# Nanobody substitutions against an antibiotic biosynthesis monooxygenase

A surface that mixes small nonpolar side chains with charged ones poses an awkward chemical problem: a binder has to cover exposed hydrocarbon while leaving each nearby charge either a partner or access to water. This site on an antibiotic biosynthesis monooxygenase from Pseudomonadota was such a surface. Two prolines and a valine shared a helical stretch with two arginines, and the adjoining strands and loops carried several acids.

Target sequence: MTSKVLTVVAQLTAKPGQEEELGRRLRNMIPPTRVEKGCINYDLHRSNDDPATWMFYENWESKEDLDAHIAAQHFTDFQKVKDEVLAKEMVVQYFSPIKGD

Starting nanobody (VHH) sequence: QVQLVESGGGLVQPGGSLRLSCAASGFTTETYANVDLGWFRQAPGQGLEAVAAIDAEEGQIYYADSVKGRFTISRDNSKNTLYLQMNSLRAEDTAVYYCAAKERAWSLYERSRTYWGQGTLVTVSS

In silico complex, binder last:
């Protein structure tokens, strides 16, 4: 088995009027990320209550694989322009999967 | 066993075109349709860069900013083949190009595996 799986929940909030543009940019990140080493899933969600709020649900085979993703050019290219579309800093939370009985 | 074989590289002048192919074997047609695919490149002394990628679900496509408008990725699931049409080539496109394929894991307790080809060299030089 691989290293400990790391779960990531990342919430992004669009500026008023930038809700669809944020979504477009986030969808654009999906294909290269899903082919990265250690990416188990990379799934984009949109809040049912607030159309400005988007969320990635991600699982990575290791912290090292997540670190490589954060350094990847497709991610850093988004980071260069994030202030054009984000109303506030991205909120990132980390979890460890727990098996059920 | 899964194998990816790239072809179509070579020497070309600036402004020229090449079409890369990546033939996948060891996948059934159904399995290949659910595989995420990408082209990566590595220039001498550089790390890997995702050039273009296409996911399996909705066919969402990514292009690196450096190649937008010049490169086109496509997949033919009936032939288990991925393509990269490269137009208006520049010296900075010189690199070894790799095809990559990723099977999705259906649970957190399965390993997913990324498969890589051996690469095909593209040299853009006058």
């Amino acid at each position: 088995m691989t290293s400990k799986v790391l779960t990531v929940v990342a919430q992004l909030t669009a500026k008023p009027g930038q809700e669809e543009e944020l979504g477009r940019r986030l969808r654009n990140m999906i294909p290269p990320t899903r082919v990265e080493k250690g990416c188990i899933n990379y799934d984009l969600h949109r809040s049912n209550d607030d159309p400005a709020t988007w969320m990635f649900y991600e699982n990575w085979e290791s912290k090292e694989d997540l670190d490589a993703h954060i350094a990847a050019q497709h991610f850093t290219d988004f980071q260069k322009v994030k202030d054009e579309v984000l109303a506030k800093e991205m909120v990132v939370q980390y979890f460890s999967p727990i098996k059920g009985d | 066993q899964v194998q990816l074989v790239e072809s179509g590289g070579g020497l070309v002048q600036p402004g020229g075109s090449l079409r890369l192919s990546c033939a996948a074997s060891g996948f059934t047609t159904e399995t290949y349709a659910n595989v995420d695919l990408g082209w990566f490149r590595q220039a001498p002394g550089q790390g890997l860069e995702a050039v273009a990628a296409i996911d399996a679900e909705e066919g969402q496509i990514y292009y690196a900013d450096s190649v937008k408008g010049r490169f086109t990725i496509s997949r033919d699931n009936s032939k288990n083949t991925l393509y990269l049409q490269m137009n208006s080539l520049r010296a900075e496109d010189t690199a070894v190009y790799y095809c990559a394929a990723k099977e999705r894991a259906w649970s957190l307790y399965e390993r997913s595996r990324t498969y890589w080809g051996q690469g095909t060299l593209v040299t853009v030089s006058s």

Nothing was measured at the bench, and all structures and changes in binding were computed predictions. Each mutant was made from, and compared with, the best design up to that point, called the parent. Residues were numbered sequentially along each chain, without an antibody numbering scheme.

## 1. Gly38→Asn

With Gly38→Asn in CDR1, predicted affinity fell sharply. The glycine had made only glancing contact with target Val35, and the mutant could not be placed reliably on the target. Glycine has no side chain, so there may have been too little room for an amide, either against the target or within the nanobody fold.

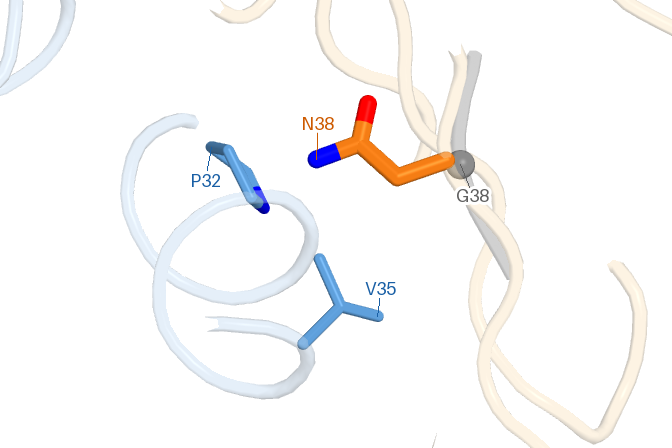
Gly38→Asn, with the old residue in gray, the new side chain in orange, and target Pro32 and Val35 in blue. The close-ups each come from a single predicted structure, whose polar contacts are dashed; the text goes by what most predictions agree on, which may be fewer bonds.

## 2. Arg111→Leu

Arg111→Leu in CDR3 left predicted affinity about level, and the parent was kept. The arginine had only brushed target Glu61, while leucine found no lasting partner. In this parent, the position apparently had little interaction to lose.

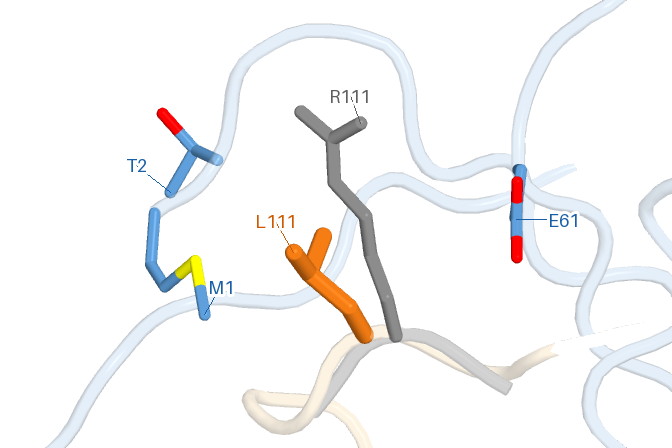
Arg111→Leu, shown with target Met1, Thr2 and Glu61.

## 3. Asp36→Val and Lys102→Tyr

Pairing Asp36→Val in CDR1 with Lys102→Tyr in CDR3 caused a large fall in predicted affinity. Both original residues had rested against target Arg34. The lysine had also covered target Val35 and hydrogen-bonded to the backbone of target Glu36 and Cys39.

No dependable bound structure emerged for the mutant. A rigid ring would struggle to copy lysine's flexible reach toward backbone carbonyls, but the loss of an acid beside the target's arginine could also have contributed.

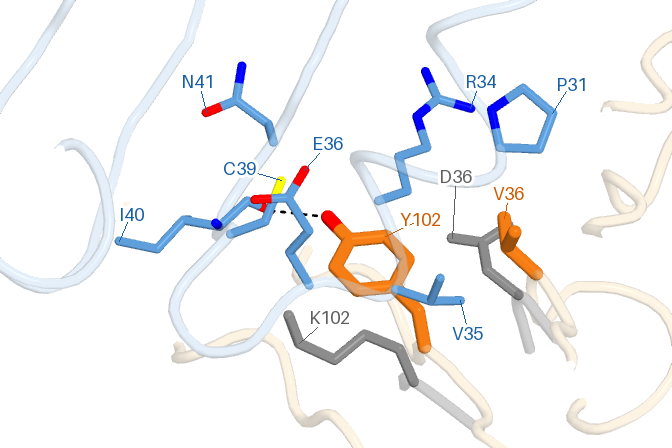
Lys102→Tyr and Asp36→Val, with target residues including Pro31, Arg34, Val35, Glu36 and Cys39.

## 4. Asp55→Pro, Ile61→Leu and Lys102→Glu

Predicted affinity fell steeply when Asp55→Pro and Ile61→Leu in CDR2 were combined with Lys102→Glu. Binder Asp55 had lain against target Pro31 and formed a salt bridge with target Arg34, whereas binder Ile61 had scarcely reached target Asn28 and Pro31.

The mutant's position on the target was too uncertain to interpret. Proline removed the bridging acid, and glutamate reversed the charge of a side chain that had donated hydrogen bonds to the target backbone. Either could plausibly have done the damage.

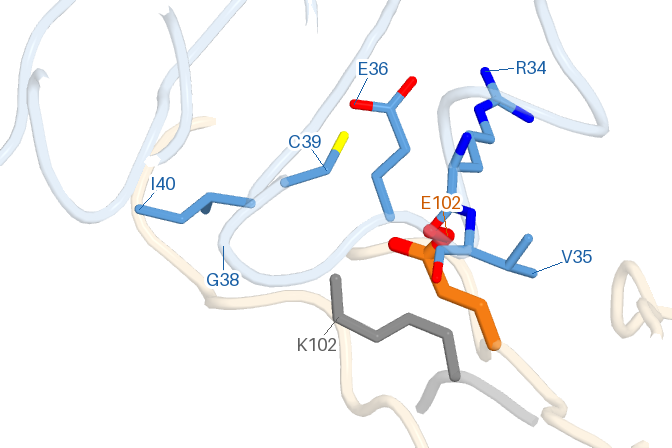
Lys102→Glu, with target residues including Arg34, Val35, Glu36 and Cys39.

## 5. Tyr62→Ser and Ala100→Leu

Tyr62→Ser in CDR2, together with Ala100→Leu in CDR3, lowered predicted affinity. The tyrosine had spanned target Asn28, Pro31, Pro32 and His74. Serine kept the first two and hydrogen-bonded to the Asn28 backbone, but no longer reached Pro32 or His74. Binder position 100 only grazed target Val35 with either side chain.

Elsewhere, binder Asp55 lost contact with target Pro31, and binder Lys102 stopped packing against target Arg34. Aromatic rings sit well on prolines, which made the missing ring the likelier cause, although it was not tested alone.

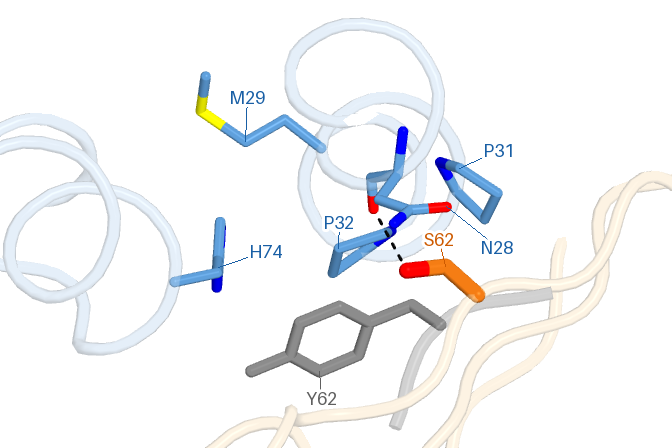
Tyr62→Ser, with target residues including Asn28, Pro31, Pro32 and His74.

## 6. Gln60→Leu

Predicted affinity rose with Gln60→Leu in CDR2, and this mutant became the parent. Glutamine had contacted target Arg27 and Pro31. Leucine retained both and added target Ile30.

The isoleucine, the proline ring and the hydrocarbon stem of the arginine together offered a largely nonpolar patch. Leucine probably suited it because it covered more of that surface without the cost of stripping water from an amide.

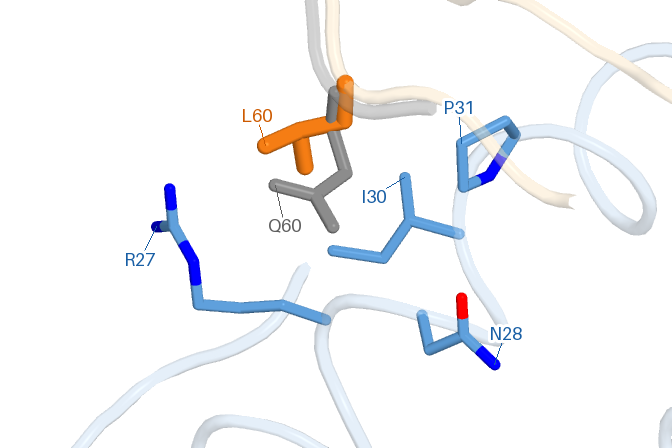
Gln60→Leu, shown with target Arg27, Asn28, Ile30 and Pro31.

## 7. Ser112→Val and Arg113→Pro

The adjacent CDR3 substitutions Ser112→Val and Arg113→Pro raised predicted affinity, and both were carried forward. Serine's hydrogen bonds to target Glu61 gave way to a marginal valine contact, while position 113 had no regular partner before or after.

Binder Thr114 gained a hydrogen bond to the backbone of target Val35, but binder Lys102 lost its hydrogen bonds to the target backbone. This exchange did not readily explain the rise. Proline may have restricted the loop to a favorable shape, though its effect could not be separated from valine's.

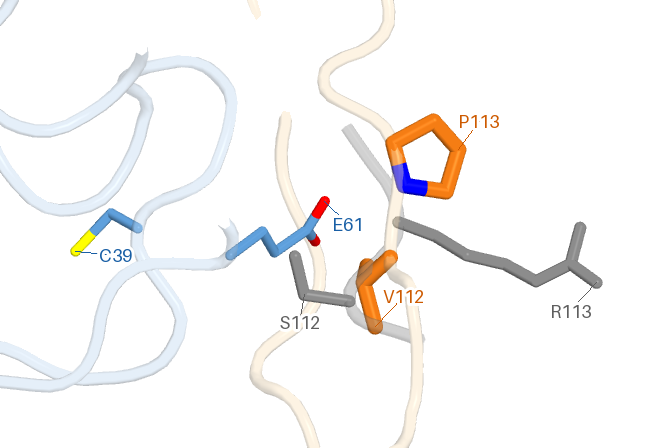
Ser112→Val and Arg113→Pro, shown with target Cys39 and Glu61.

## 8. Arg104→Gln

After Arg104→Gln in CDR3, predicted affinity was essentially unchanged, so the substitution was not retained. The binder's arginine had sat near the like charge of target Arg34, and glutamine made no persistent contact. Any repulsion it relieved was presumably small, perhaps because nearby binder acids already offset it.

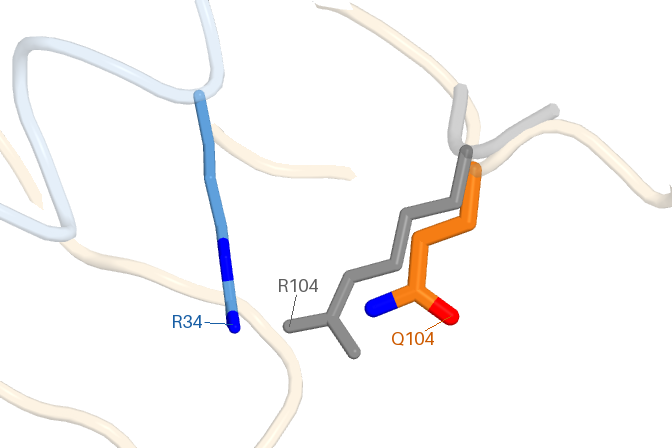
Arg104→Gln, shown with target Arg34.

## 9. Leu37→Phe, Leu60→Phe and Leu108→Arg

A large fall in predicted affinity followed Leu37→Phe, Leu60→Phe and Leu108→Arg, one substitution in each CDR. Binder position 37 remained at the fringe of target Val35. Binder Phe60 kept target Arg27 and Pro31 but lost Ile30. Binder Arg108 held on to target Asn59 and exchanged Pro97 for packing and a hydrogen bond with target Tyr57.

The new polar interaction may have been poor compensation for the lost nonpolar contacts. Crowding by the ring at position 37 was another possibility.

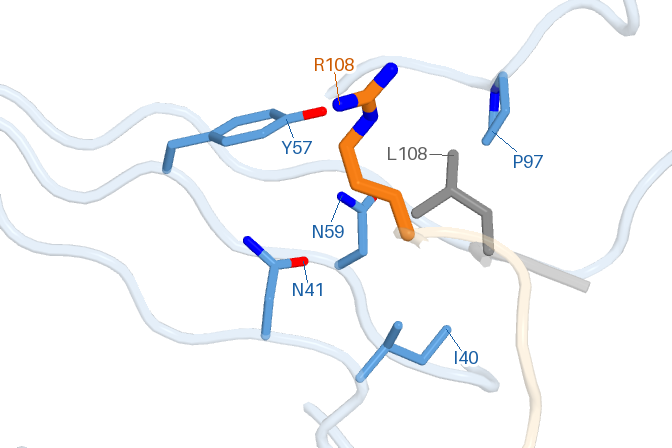
Leu108→Arg, with target residues including Tyr57, Asn59 and Pro97.

## 10. Leu108→Pro and Glu110→Gln

Leu108→Pro and Glu110→Gln, both in CDR3, sent predicted affinity far below the parent's. Leucine had bridged target Asn59 and Pro97, whereas proline reached only Asn59. Position 110 traded a faint contact with target Glu61 for one with target Ile40.

Binder Ala105 now met target Ile40 and binder Tyr109 met target Pro97, suggesting that the loop had shifted. Proline's shorter reach and constrained backbone offered a reasonable explanation, but the lost charge at position 110 could not be excluded.

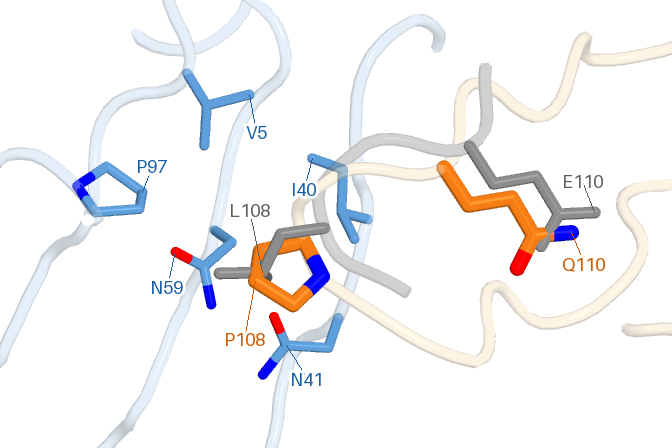
Leu108→Pro and Glu110→Gln, with target residues including Ile40, Asn59 and Pro97.

## 11. Asp36→Asn and Arg104→Gln

Predicted affinity held steady with Asp36→Asn in CDR1 and Arg104→Gln in CDR3, and the parent stayed. Asparagine leaned on target Arg34 as aspartate had, and glutamine again removed a positive charge from beside it. Since Arg104→Gln had been neutral alone, binder position 36 seemed not to need its charge when its shape was preserved, at least in this pairing.

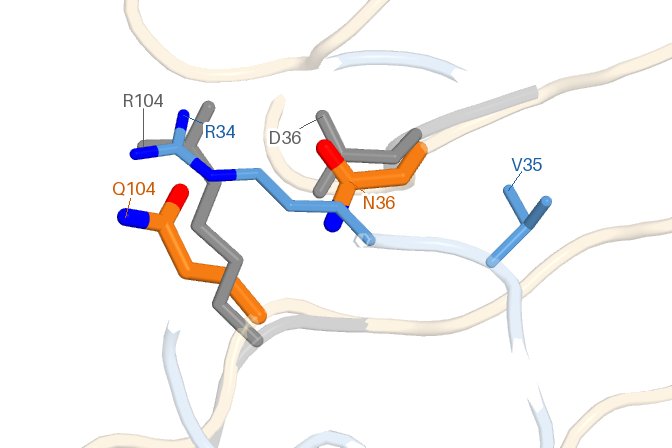
Asp36→Asn and Arg104→Gln, shown with target Arg34 and Val35.

## 12. Arg111→Tyr

Arg111→Tyr in CDR3 brought a fall in predicted affinity. In this parent the arginine both lay against target Glu61 and formed a salt bridge with it. Tyrosine preserved only the packing, which pointed to the lost charge pair.

Leucine had been tolerated here in mutant 2, but in a parent whose arginine hardly reached Glu61. The intervening changes at binder positions 112 and 113 may have made the arginine more useful.

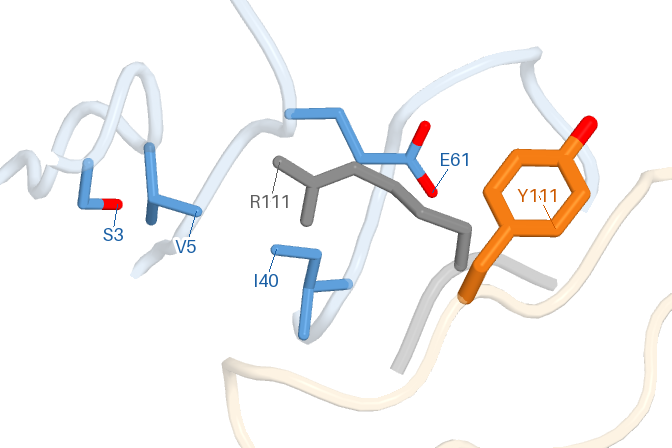
Arg111→Tyr, shown with target Ser3, Val5, Ile40 and Glu61.

## 13. Asn34→Lys, Trp106→Glu and Val112→Arg

Combining Asn34→Lys in CDR1 with Trp106→Glu and Val112→Arg in CDR3 produced a rise in predicted affinity, and all three passed into the new parent. Binder positions 34 and 106 had no stable target contact in either form, and position 112 still only skimmed target Glu61.

The one new feature was that binder Asp55's neighbor in CDR2, Glu57, approached the like charge of target Asp43. The contacts therefore left the rise unexplained.

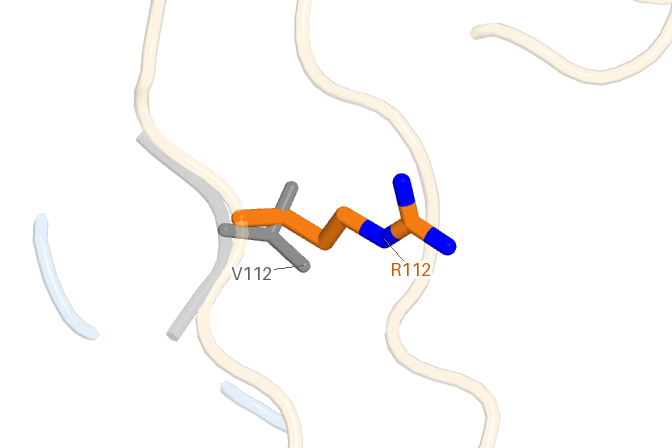
Val112→Arg, with no target residue near enough to be drawn.

## 14. Ile54→Met

Ile54→Met in CDR2 made no appreciable difference to predicted affinity and was not kept. Both side chains were only just in contact with target Pro31. Exchanging one nonpolar residue for another apparently mattered little at so marginal a contact.

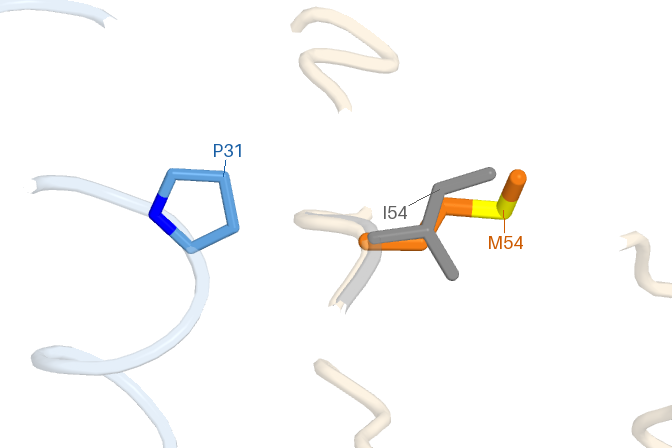
Ile54→Met, shown with target Pro31.

## 15. Asp36→Ile and Leu60→Ile

With Asp36→Ile in CDR1 and Leu60→Ile in CDR2, predicted affinity fell. Binder Ile36 added target Pro31 and Val35 to its contact with Arg34, and binder Ile60 touched the same residues as leucine had. Meanwhile, a salt bridge to target Arg34 passed from binder Glu57 to Glu58.

Broader contact was thus no guarantee of improvement. A branched nonpolar residue may have disturbed the polar surroundings of the target's arginine, or isoleucine may have fitted position 60 less well.

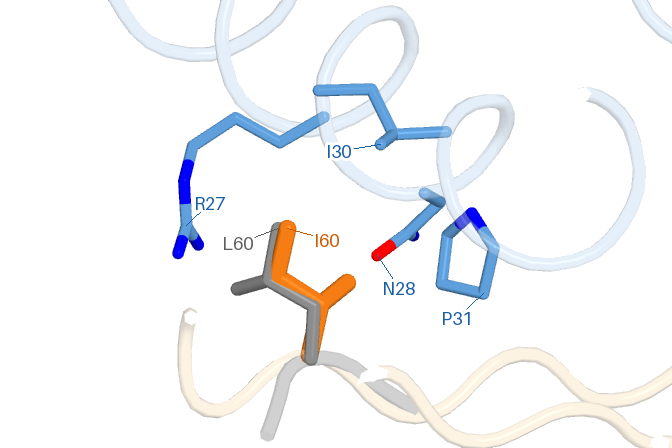
Leu60→Ile, shown with target Arg27, Asn28, Ile30 and Pro31.

## 16. Asp55→Tyr, Lys102→Tyr and Thr114→Met

Predicted affinity fell heavily for Asp55→Tyr in CDR2 with Lys102→Tyr and Thr114→Met in CDR3. In the parent, the aspartate had paired with target Arg34, the lysine had lain across target Val35 and Cys39, and the threonine had hydrogen-bonded to the Val35 backbone.

The mutant yielded no trustworthy binding geometry. Three bulkier side chains around one short stretch of the target, along with the loss of an acid, were probably more than the interface could accommodate.

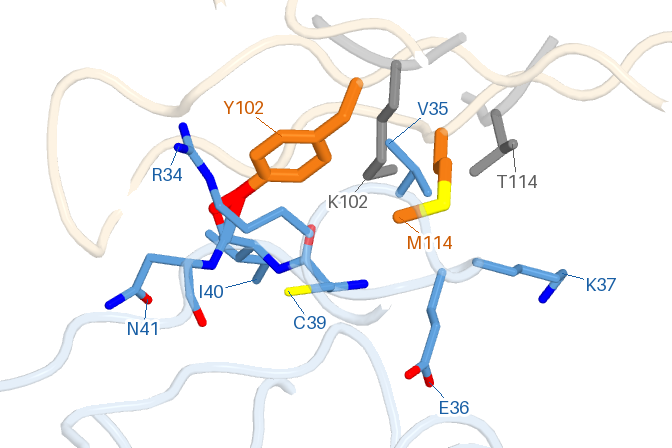
Lys102→Tyr and Thr114→Met, with target residues including Arg34, Val35, Glu36 and Cys39.

## 17. Ile54→Met, Ile61→Phe and Lys102→Tyr

Ile54→Met and Ile61→Phe in CDR2, joined by Lys102→Tyr, led to a steep fall in predicted affinity. Tyrosine contacted target Arg34, Val35 and Ile40 and hydrogen-bonded to the Ile40 backbone, but gave up Cys39. Binder Phe61 lost a slight contact with target Pro31, while binder Asp55 and Glu49 came away from target Pro31 and Gln73, respectively.

The tyrosine may have made its local contacts at the expense of the wider fit. Ile54→Met had been neutral alone, but the phenylalanine remained a possible contributor.

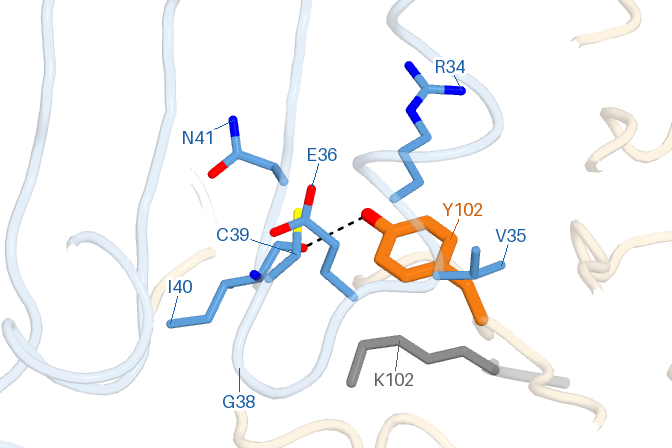
Lys102→Tyr, with target residues including Arg34, Val35, Cys39 and Ile40.

## The resulting design and the target's preferences

Mutant 13 was the best design overall, with predicted affinity far above that of the start and a well-defined modelled interface. Its net substitutions were Asn34→Lys, Gln60→Leu, Trp106→Glu, Ser112→Arg and Arg113→Pro.

Final sequence: QVQLVESGGGLVQPGGSLRLSCAASGFTTETYAKVDLGWFRQAPGQGLEAVAAIDAEEGLIYYADSVKGRFTISRDNSKNTLYLQMNSLRAEDTAVYYCAAKERAESLYERRPTYWGQGTLVTVSS

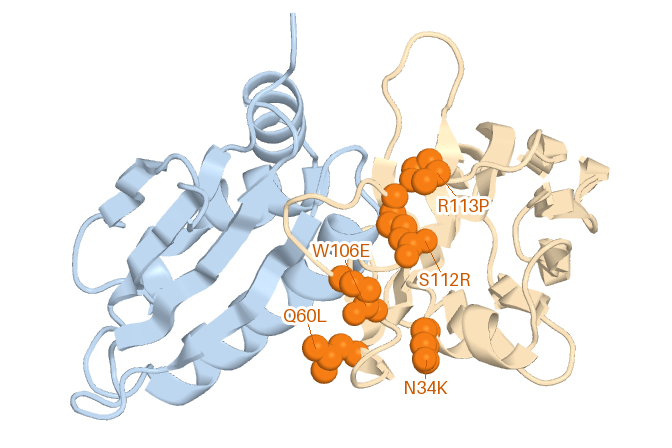
The whole final complex, with the target in pale blue, the binder in pale orange, and side chains that differ from the start as orange spheres.

The predictions favored a binder that covered the target's helical patch with nonpolar and aromatic CDR2 side chains. The clearest evidence was for leucine at position 60, against target Arg27, Ile30 and Pro31. Combined substitutions also supported keeping tyrosine at 62 over the two target prolines, and aspartate at 55, which joined binder Glu57 in pairing with target Arg34. A small polar residue, aspartate or asparagine, appeared to suit binder position 36.

In CDR3, the predictions favored lysine at 102 across target Val35 and Cys39, and leucine at 108 between target Asn59 and Pro97. Every mutant that replaced either suffered a large predicted loss, although neither was replaced alone. In the loop containing Pro113, arginine was preferred to tyrosine at 111 opposite target Glu61, and binder Thr114 supplied a hydrogen bond to the target backbone.

The predictions disfavored asparagine in place of binder Gly38. They also disfavored combinations that put branched nonpolar residues at 36, proline at 55 or 108, or aromatic rings at 55, 60 or 102, even when the replacement made new contacts of its own.